An arginine in a loop of the target, a YdhG-like domain-containing protein, sits among aromatic rings and an acidic side chain from the binder, an antibody Fv. All structures and outcomes here come from computation, and none from measurement.

Target sequence: MCQDQSMKTSIATSVDEYIAAQPEGLRPKLEQVRAAIRKAVPDAVEGIGYRMPGYKLHGKPMLYFAGFKEHYSLFAASGTFFAALEEELRGYELRKGTIHFRLDKPVPVKLIGRIAKLRAEGIAAARKKATQ

Starting antibody, numbered sequentially along each chain: VH: EVQLVQSGAEVKKPGASVKVSCKASGYTFTGHFVHWVRQAPGQGLEWIGYINPLNDITTYRRKFQGRVTMTADTSTSTVYMELSSLRSEDTAVYYCAREDSHDPPWTLDYWGQGTLVTVSS VL: DVQVTQSPSSLSASVGDRVTITCRSSQSNTDWDGENQASWYLHKPGKAPQLLIYETSNRESGVPDRFSGSGSGTDFTLTISSLQPEDFATYYCQQVHNNRITFGQGTKVEIK

That arginine, Arg51, meets heavy-chain Phe33, Tyr50, Glu99 and Trp106. Light-chain Trp32 lies against target strand residues including Val45 and Tyr55, while light-chain Asp33 hydrogen-bonds with the target's Tyr50. Each variant is compared with the baseline, the best design so far.

What does heavy-chain Ile57→Pro do?

Predicted affinity hardly moves, and isoleucine stays. In CDR-H2 it rests against the target's Thr9, Ser10 and Ile11, which proline only grazes. Close packing at this position seems to contribute little.

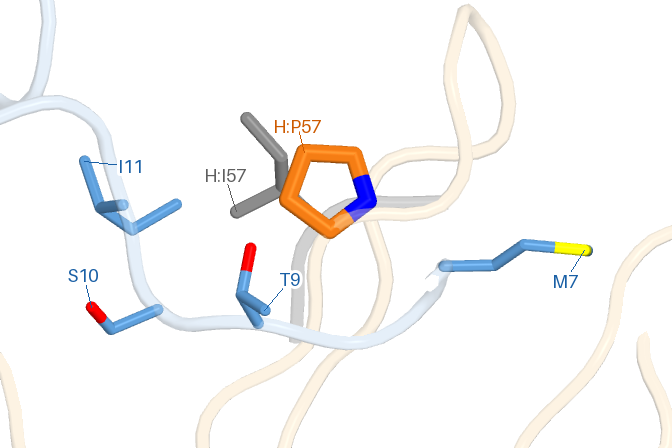
Heavy-chain Ile57→Pro, with the old side chain gray, the new one orange and target Thr9, Ser10 and Ile11 blue. Each close-up shows one of several predicted models, with close polar atoms joined by dashes; the text follows the consensus of the predictions, so the two can differ.

How does heavy-chain Phe33→Tyr/Leu54→Met fare?

It outperforms the baseline by a wide margin in silico, and both swaps are carried forward. In CDR-H1, Tyr33 keeps a ring against target Arg51 and adds a hydroxyl. In CDR-H2, leucine touched target Pro23, Phe68 and Lys69, whereas methionine settles on Phe68. A more polar ring may suit the arginine, or flexible methionine may fit the phenyl ring better, but neither swap can be credited alone.

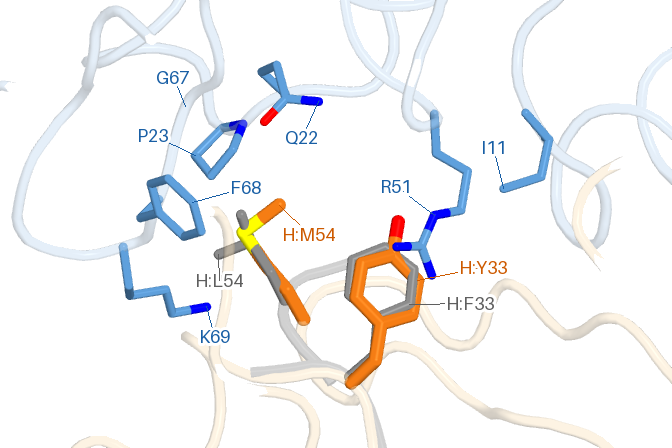
Heavy-chain Phe33→Tyr/Leu54→Met beside target Pro23, Arg51, Phe68 and Lys69.

What happens with heavy-chain Pro104→Leu/Pro105→Gly?

Predicted affinity falls steeply, so both CDR-H3 prolines remain. Pro104 only brushed target Lys96, and leucine reaches the target's Tyr50, Tyr64 and Phe75, but glycine gives up Pro105's contact with that Tyr50. Heavy-chain Thr30 gains target Lys69, while heavy-chain Thr58 loses its backbone hydrogen bond to target Thr9. Removing both prolines may loosen the loop more than the new packing can repay.

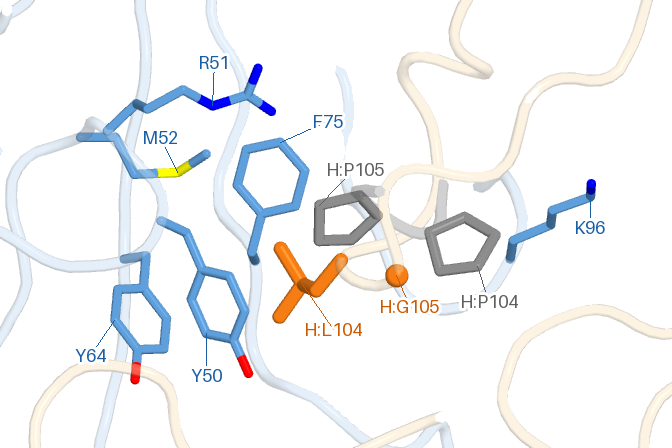
Heavy-chain Pro104→Leu/Pro105→Gly near target Tyr50, Tyr64, Phe75 and Lys96.

And heavy-chain Glu99→Arg?

This swap is predicted to destabilize the complex severely and is dropped. Glu99, in CDR-H3, forms a salt bridge with target Arg51. An arginine would presumably face that residue with a like charge, though the variant cannot be placed reliably on the target.

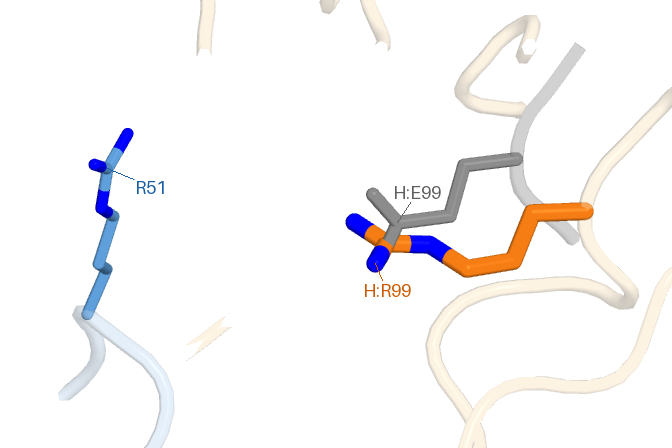
Heavy-chain Glu99→Arg with target Arg51.

Does heavy-chain Gly31→Val make a difference?

The variant is about level in silico, and the baseline stands. Valine in CDR-H1 leans on target Phe68, which glycine scarcely reached. Heavy-chain His102 also meets target His100, but the bond from heavy-chain Thr58 to target Thr9 disappears, so gains and losses may cancel.

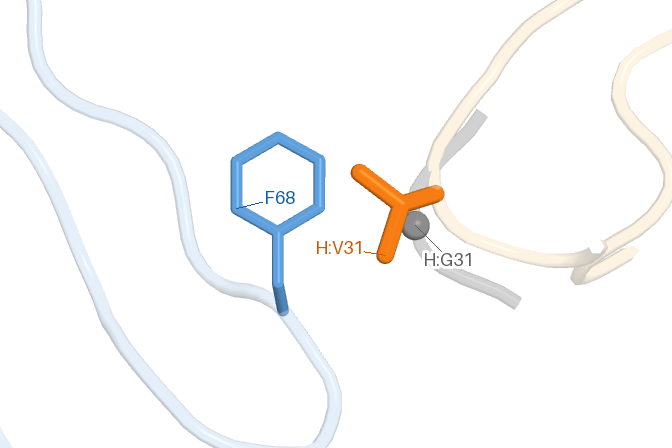
Heavy-chain Gly31→Val next to target Phe68.

What follows from heavy-chain Glu99→Asp?

Predicted affinity is far lower, and glutamate is kept. Aspartate carries the same charge on a side chain one carbon shorter, yet the variant has no dependable binding arrangement. The salt bridge to target Arg51 probably needs reach as well as negative charge.

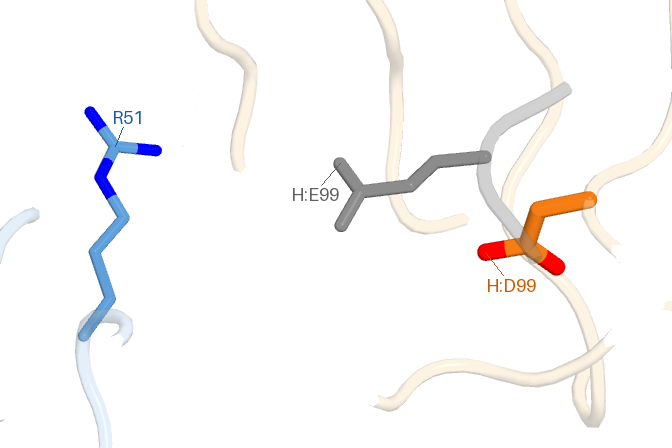
Heavy-chain Glu99→Asp with target Arg51.

How does heavy-chain Trp106→Glu compare?

It underperforms in silico and is set aside. Glutamate preserves this CDR-H3 position's packing against target Arg51 and adds a salt bridge. Heavy-chain Pro104 gains target Tyr50 and Phe75, while heavy-chain Met54 leaves target Phe68 and heavy-chain Pro105 leaves target Tyr50. With heavy-chain Glu99 already pairing with the arginine, another acid may not recover the cost of shedding its water.

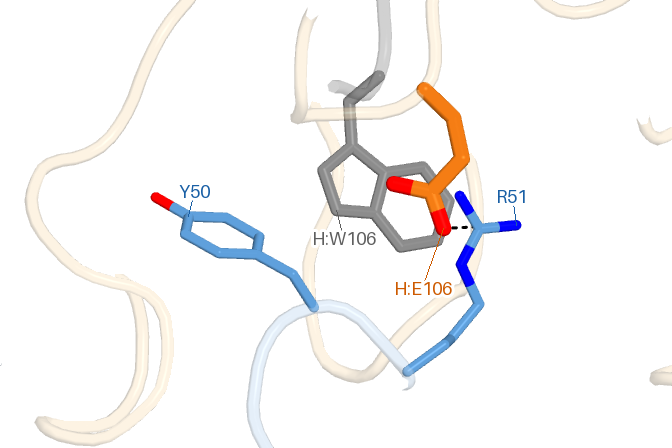
Heavy-chain Trp106→Glu beside target Tyr50 and Arg51.

What about heavy-chain Asp100→Gln?

Predicted affinity falls sharply, so aspartate stays. In the baseline, this CDR-H3 acid forms salt bridges with the target's Arg95 and Lys96. Neutral glutamine cannot supply that pairing, a likely cause of the loss, although the variant's own contacts are uncertain.

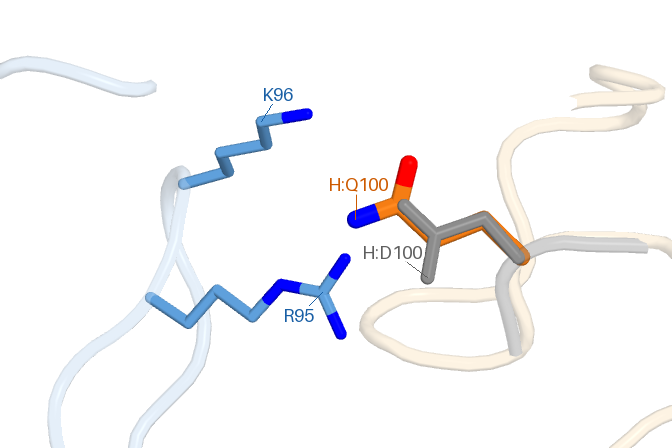
Heavy-chain Asp100→Gln, overlaid on the baseline's pose, with target Arg95 and Lys96.

Where does heavy-chain Tyr33→Asp/Pro105→Met land?

It underperforms heavily in silico, and neither swap is kept. Asp33 trades ring packing on target Arg51 for a salt bridge, while Met105 touches target Tyr50 as proline did. Heavy-chain Met54 and His102 gain contacts with target Pro23 and His100, respectively. The missing ring or a less rigid loop could be responsible, and this pair cannot separate them.

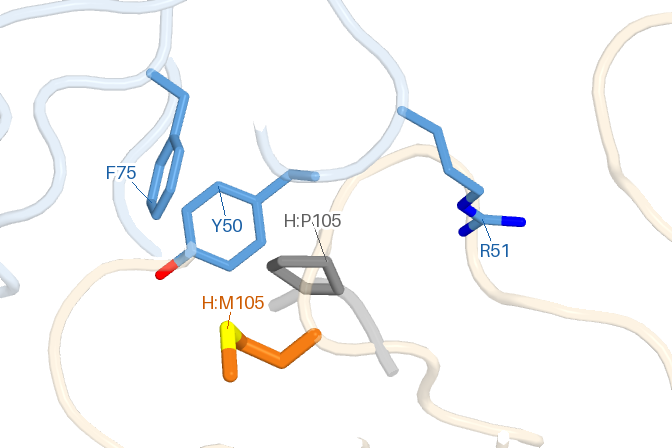
Heavy-chain Pro105→Met near target Tyr50, Arg51 and Phe75.

What is the effect of heavy-chain Asn55→Gln?

Predicted affinity is essentially unchanged, and so the baseline holds. Asparagine in CDR-H2 skims target Lys8, whereas the longer glutamine hydrogen-bonds to the backbone of target Ala21. That bond may merely replace one with water.

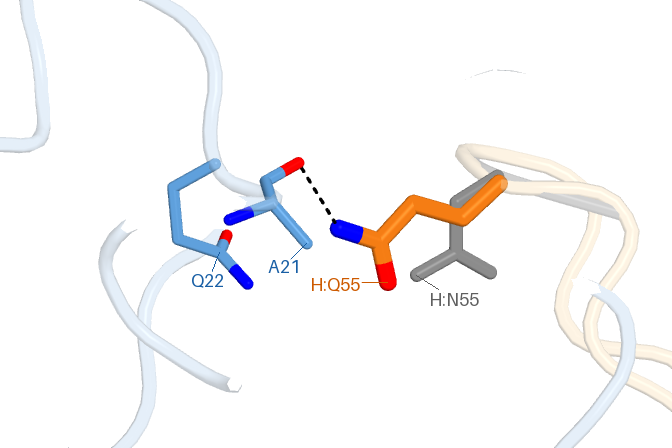
Heavy-chain Asn55→Gln beside target Ala21 and Gln22.

How does the complex respond to heavy-chain Trp106→Ile?

The swap is predicted to stabilize it and joins the baseline. Isoleucine lies against target Arg51, as tryptophan did. Heavy-chain His102 now meets target Lys96, and heavy-chain Pro104 meets target Tyr50 and Phe75. A compact nonpolar residue may let the loop seat better. The Pro104 contacts also appeared with glutamate here, so they cannot be the whole explanation.

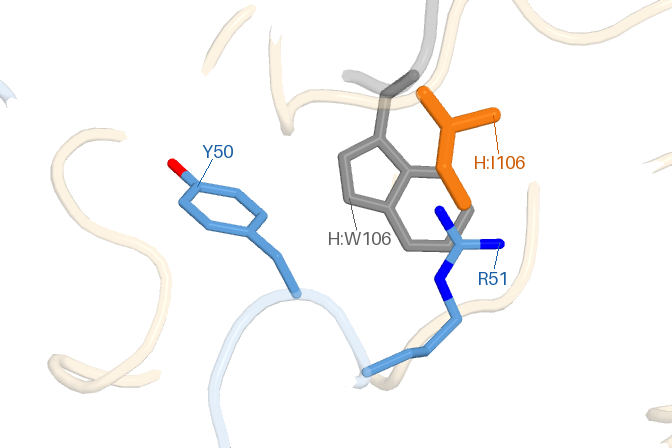
Heavy-chain Trp106→Ile with target Tyr50 and Arg51.

What comes of heavy-chain Asp103→Arg/Pro104→Glu?

Predicted affinity is much lower, and the pair is discarded. In the baseline's CDR-H3, Asp103 rests on target Lys96 and Pro104 on target Tyr50 and Phe75. The variant's placement is unresolved, but a positive charge beside lysine and an acid against aromatic rings are both plausible liabilities.

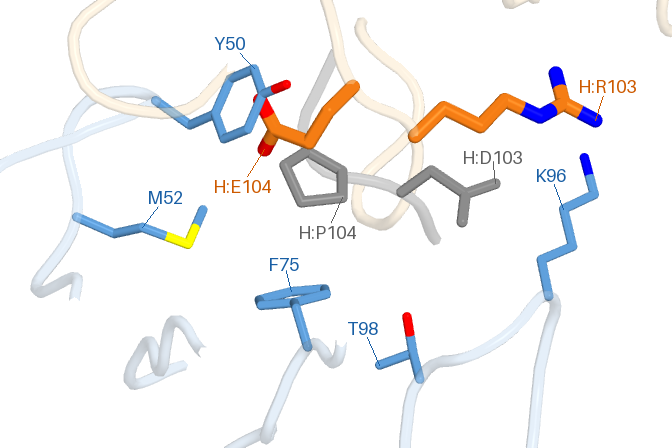
Heavy-chain Asp103→Arg/Pro104→Glu, overlaid on the baseline's pose, with target Tyr50, Phe75 and Lys96.

And heavy-chain Met54→Gly/Glu99→Tyr?

Together they are predicted to destabilize the complex greatly, leaving the baseline as it is. Glycine removes the side chain that covered target Gly67 and Phe68, and tyrosine removes the charge paired with target Arg51. No trustworthy structure emerges. The other swaps at Glu99 suggest its loss could suffice, but glycine's share is unknown.

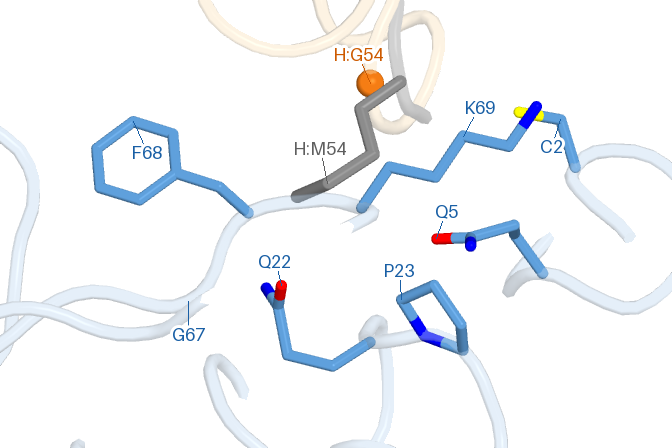
Heavy-chain Met54→Gly, overlaid on the baseline's pose, with target Pro23, Gly67 and Phe68.

How does heavy-chain Ile106→Met perform?

Predicted affinity falls, and isoleucine is retained. Both side chains touch target Arg51. Heavy-chain Ser101 and His102 pick up target Phe68 and His100, respectively, while heavy-chain Asp103 loses target Lys96. These contacts do not clearly explain the result, though branched isoleucine may brace the loop better than flexible methionine.

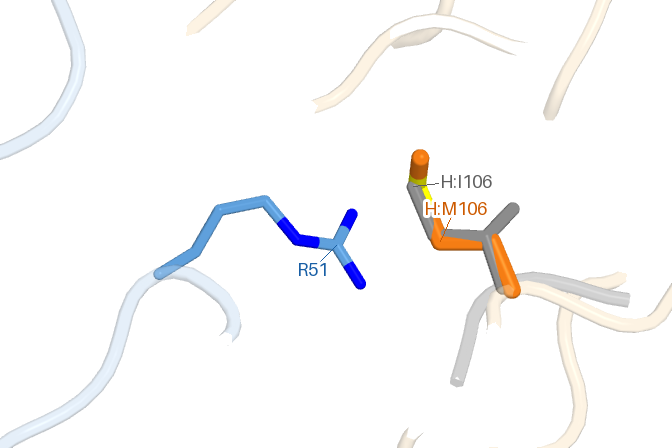
Heavy-chain Ile106→Met next to target Arg51.

What does heavy-chain Asp103→Ile bring?

Predicted affinity rises, and the variant becomes the baseline. Isoleucine contacts target Lys96 as aspartate did, and that lysine gains a salt bridge with light-chain Glu60. Heavy-chain Ser101 gains target Phe68, although heavy-chain Tyr50 leaves target Arg51 and heavy-chain Thr58 loses its bond to target Thr9. Isoleucine may suit the lysine's hydrocarbon stem while leaving its charged tip to other acids.

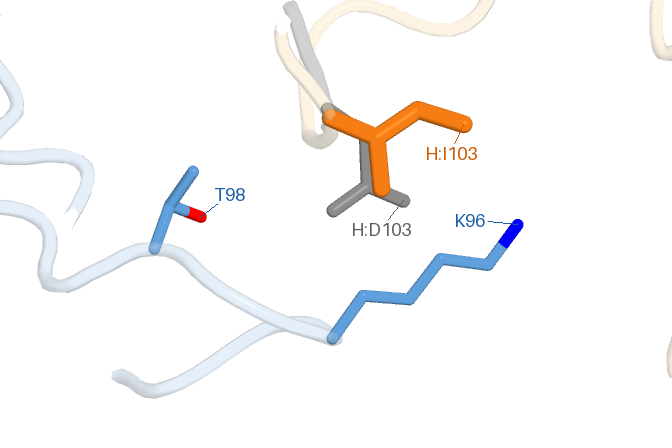
Heavy-chain Asp103→Ile beside target Lys96 and Thr98.

Which design leads overall?

The one carrying heavy-chain Phe33→Tyr/Leu54→Met/Asp103→Ile/Trp106→Ile far outperforms the start in silico, and its interface is modelled with confidence.

Its sequence: VH: EVQLVQSGAEVKKPGASVKVSCKASGYTFTGHYVHWVRQAPGQGLEWIGYINPMNDITTYRRKFQGRVTMTADTSTSTVYMELSSLRSEDTAVYYCAREDSHIPPITLDYWGQGTLVTVSS VL: DVQVTQSPSSLSASVGDRVTITCRSSQSNTDWDGENQASWYLHKPGKAPQLLIYETSNRESGVPDRFSGSGSGTDFTLTISSLQPEDFATYYCQQVHNNRITFGQGTKVEIK

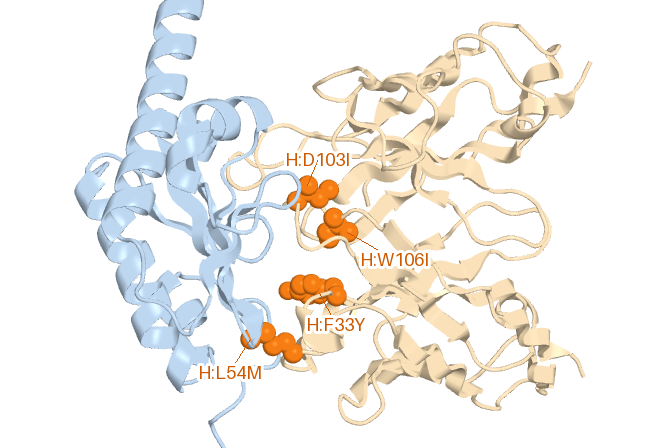
The whole final complex, with the target pale blue, the antibody pale orange and side chains that differ from the start as orange spheres.

What does this target want from a binder?

Around target Arg51, the predictions favor glutamate at heavy-chain 99 and compact, nonpolar isoleucine at 106, probably with an aromatic ring at 33. Around target Lys96, they favor aspartate at heavy-chain 100 and isoleucine at 103, with light-chain Glu60 supplying another charge. The target's Phe68, Tyr50 and Phe75 are covered by heavy-chain Met54 and the prolines at 104 and 105, though these were changed only in paired swaps. Light-chain Trp32 and Asp33 remain at the interface but are untested.

The predictions argue against shortening or replacing heavy-chain Glu99, neutralizing heavy-chain Asp100, or crowding more acids around target Arg51. Variants lacking either CDR-H3 proline also fare poorly, while the swaps tried at heavy-chain 31, 55 and 57 make little computed difference.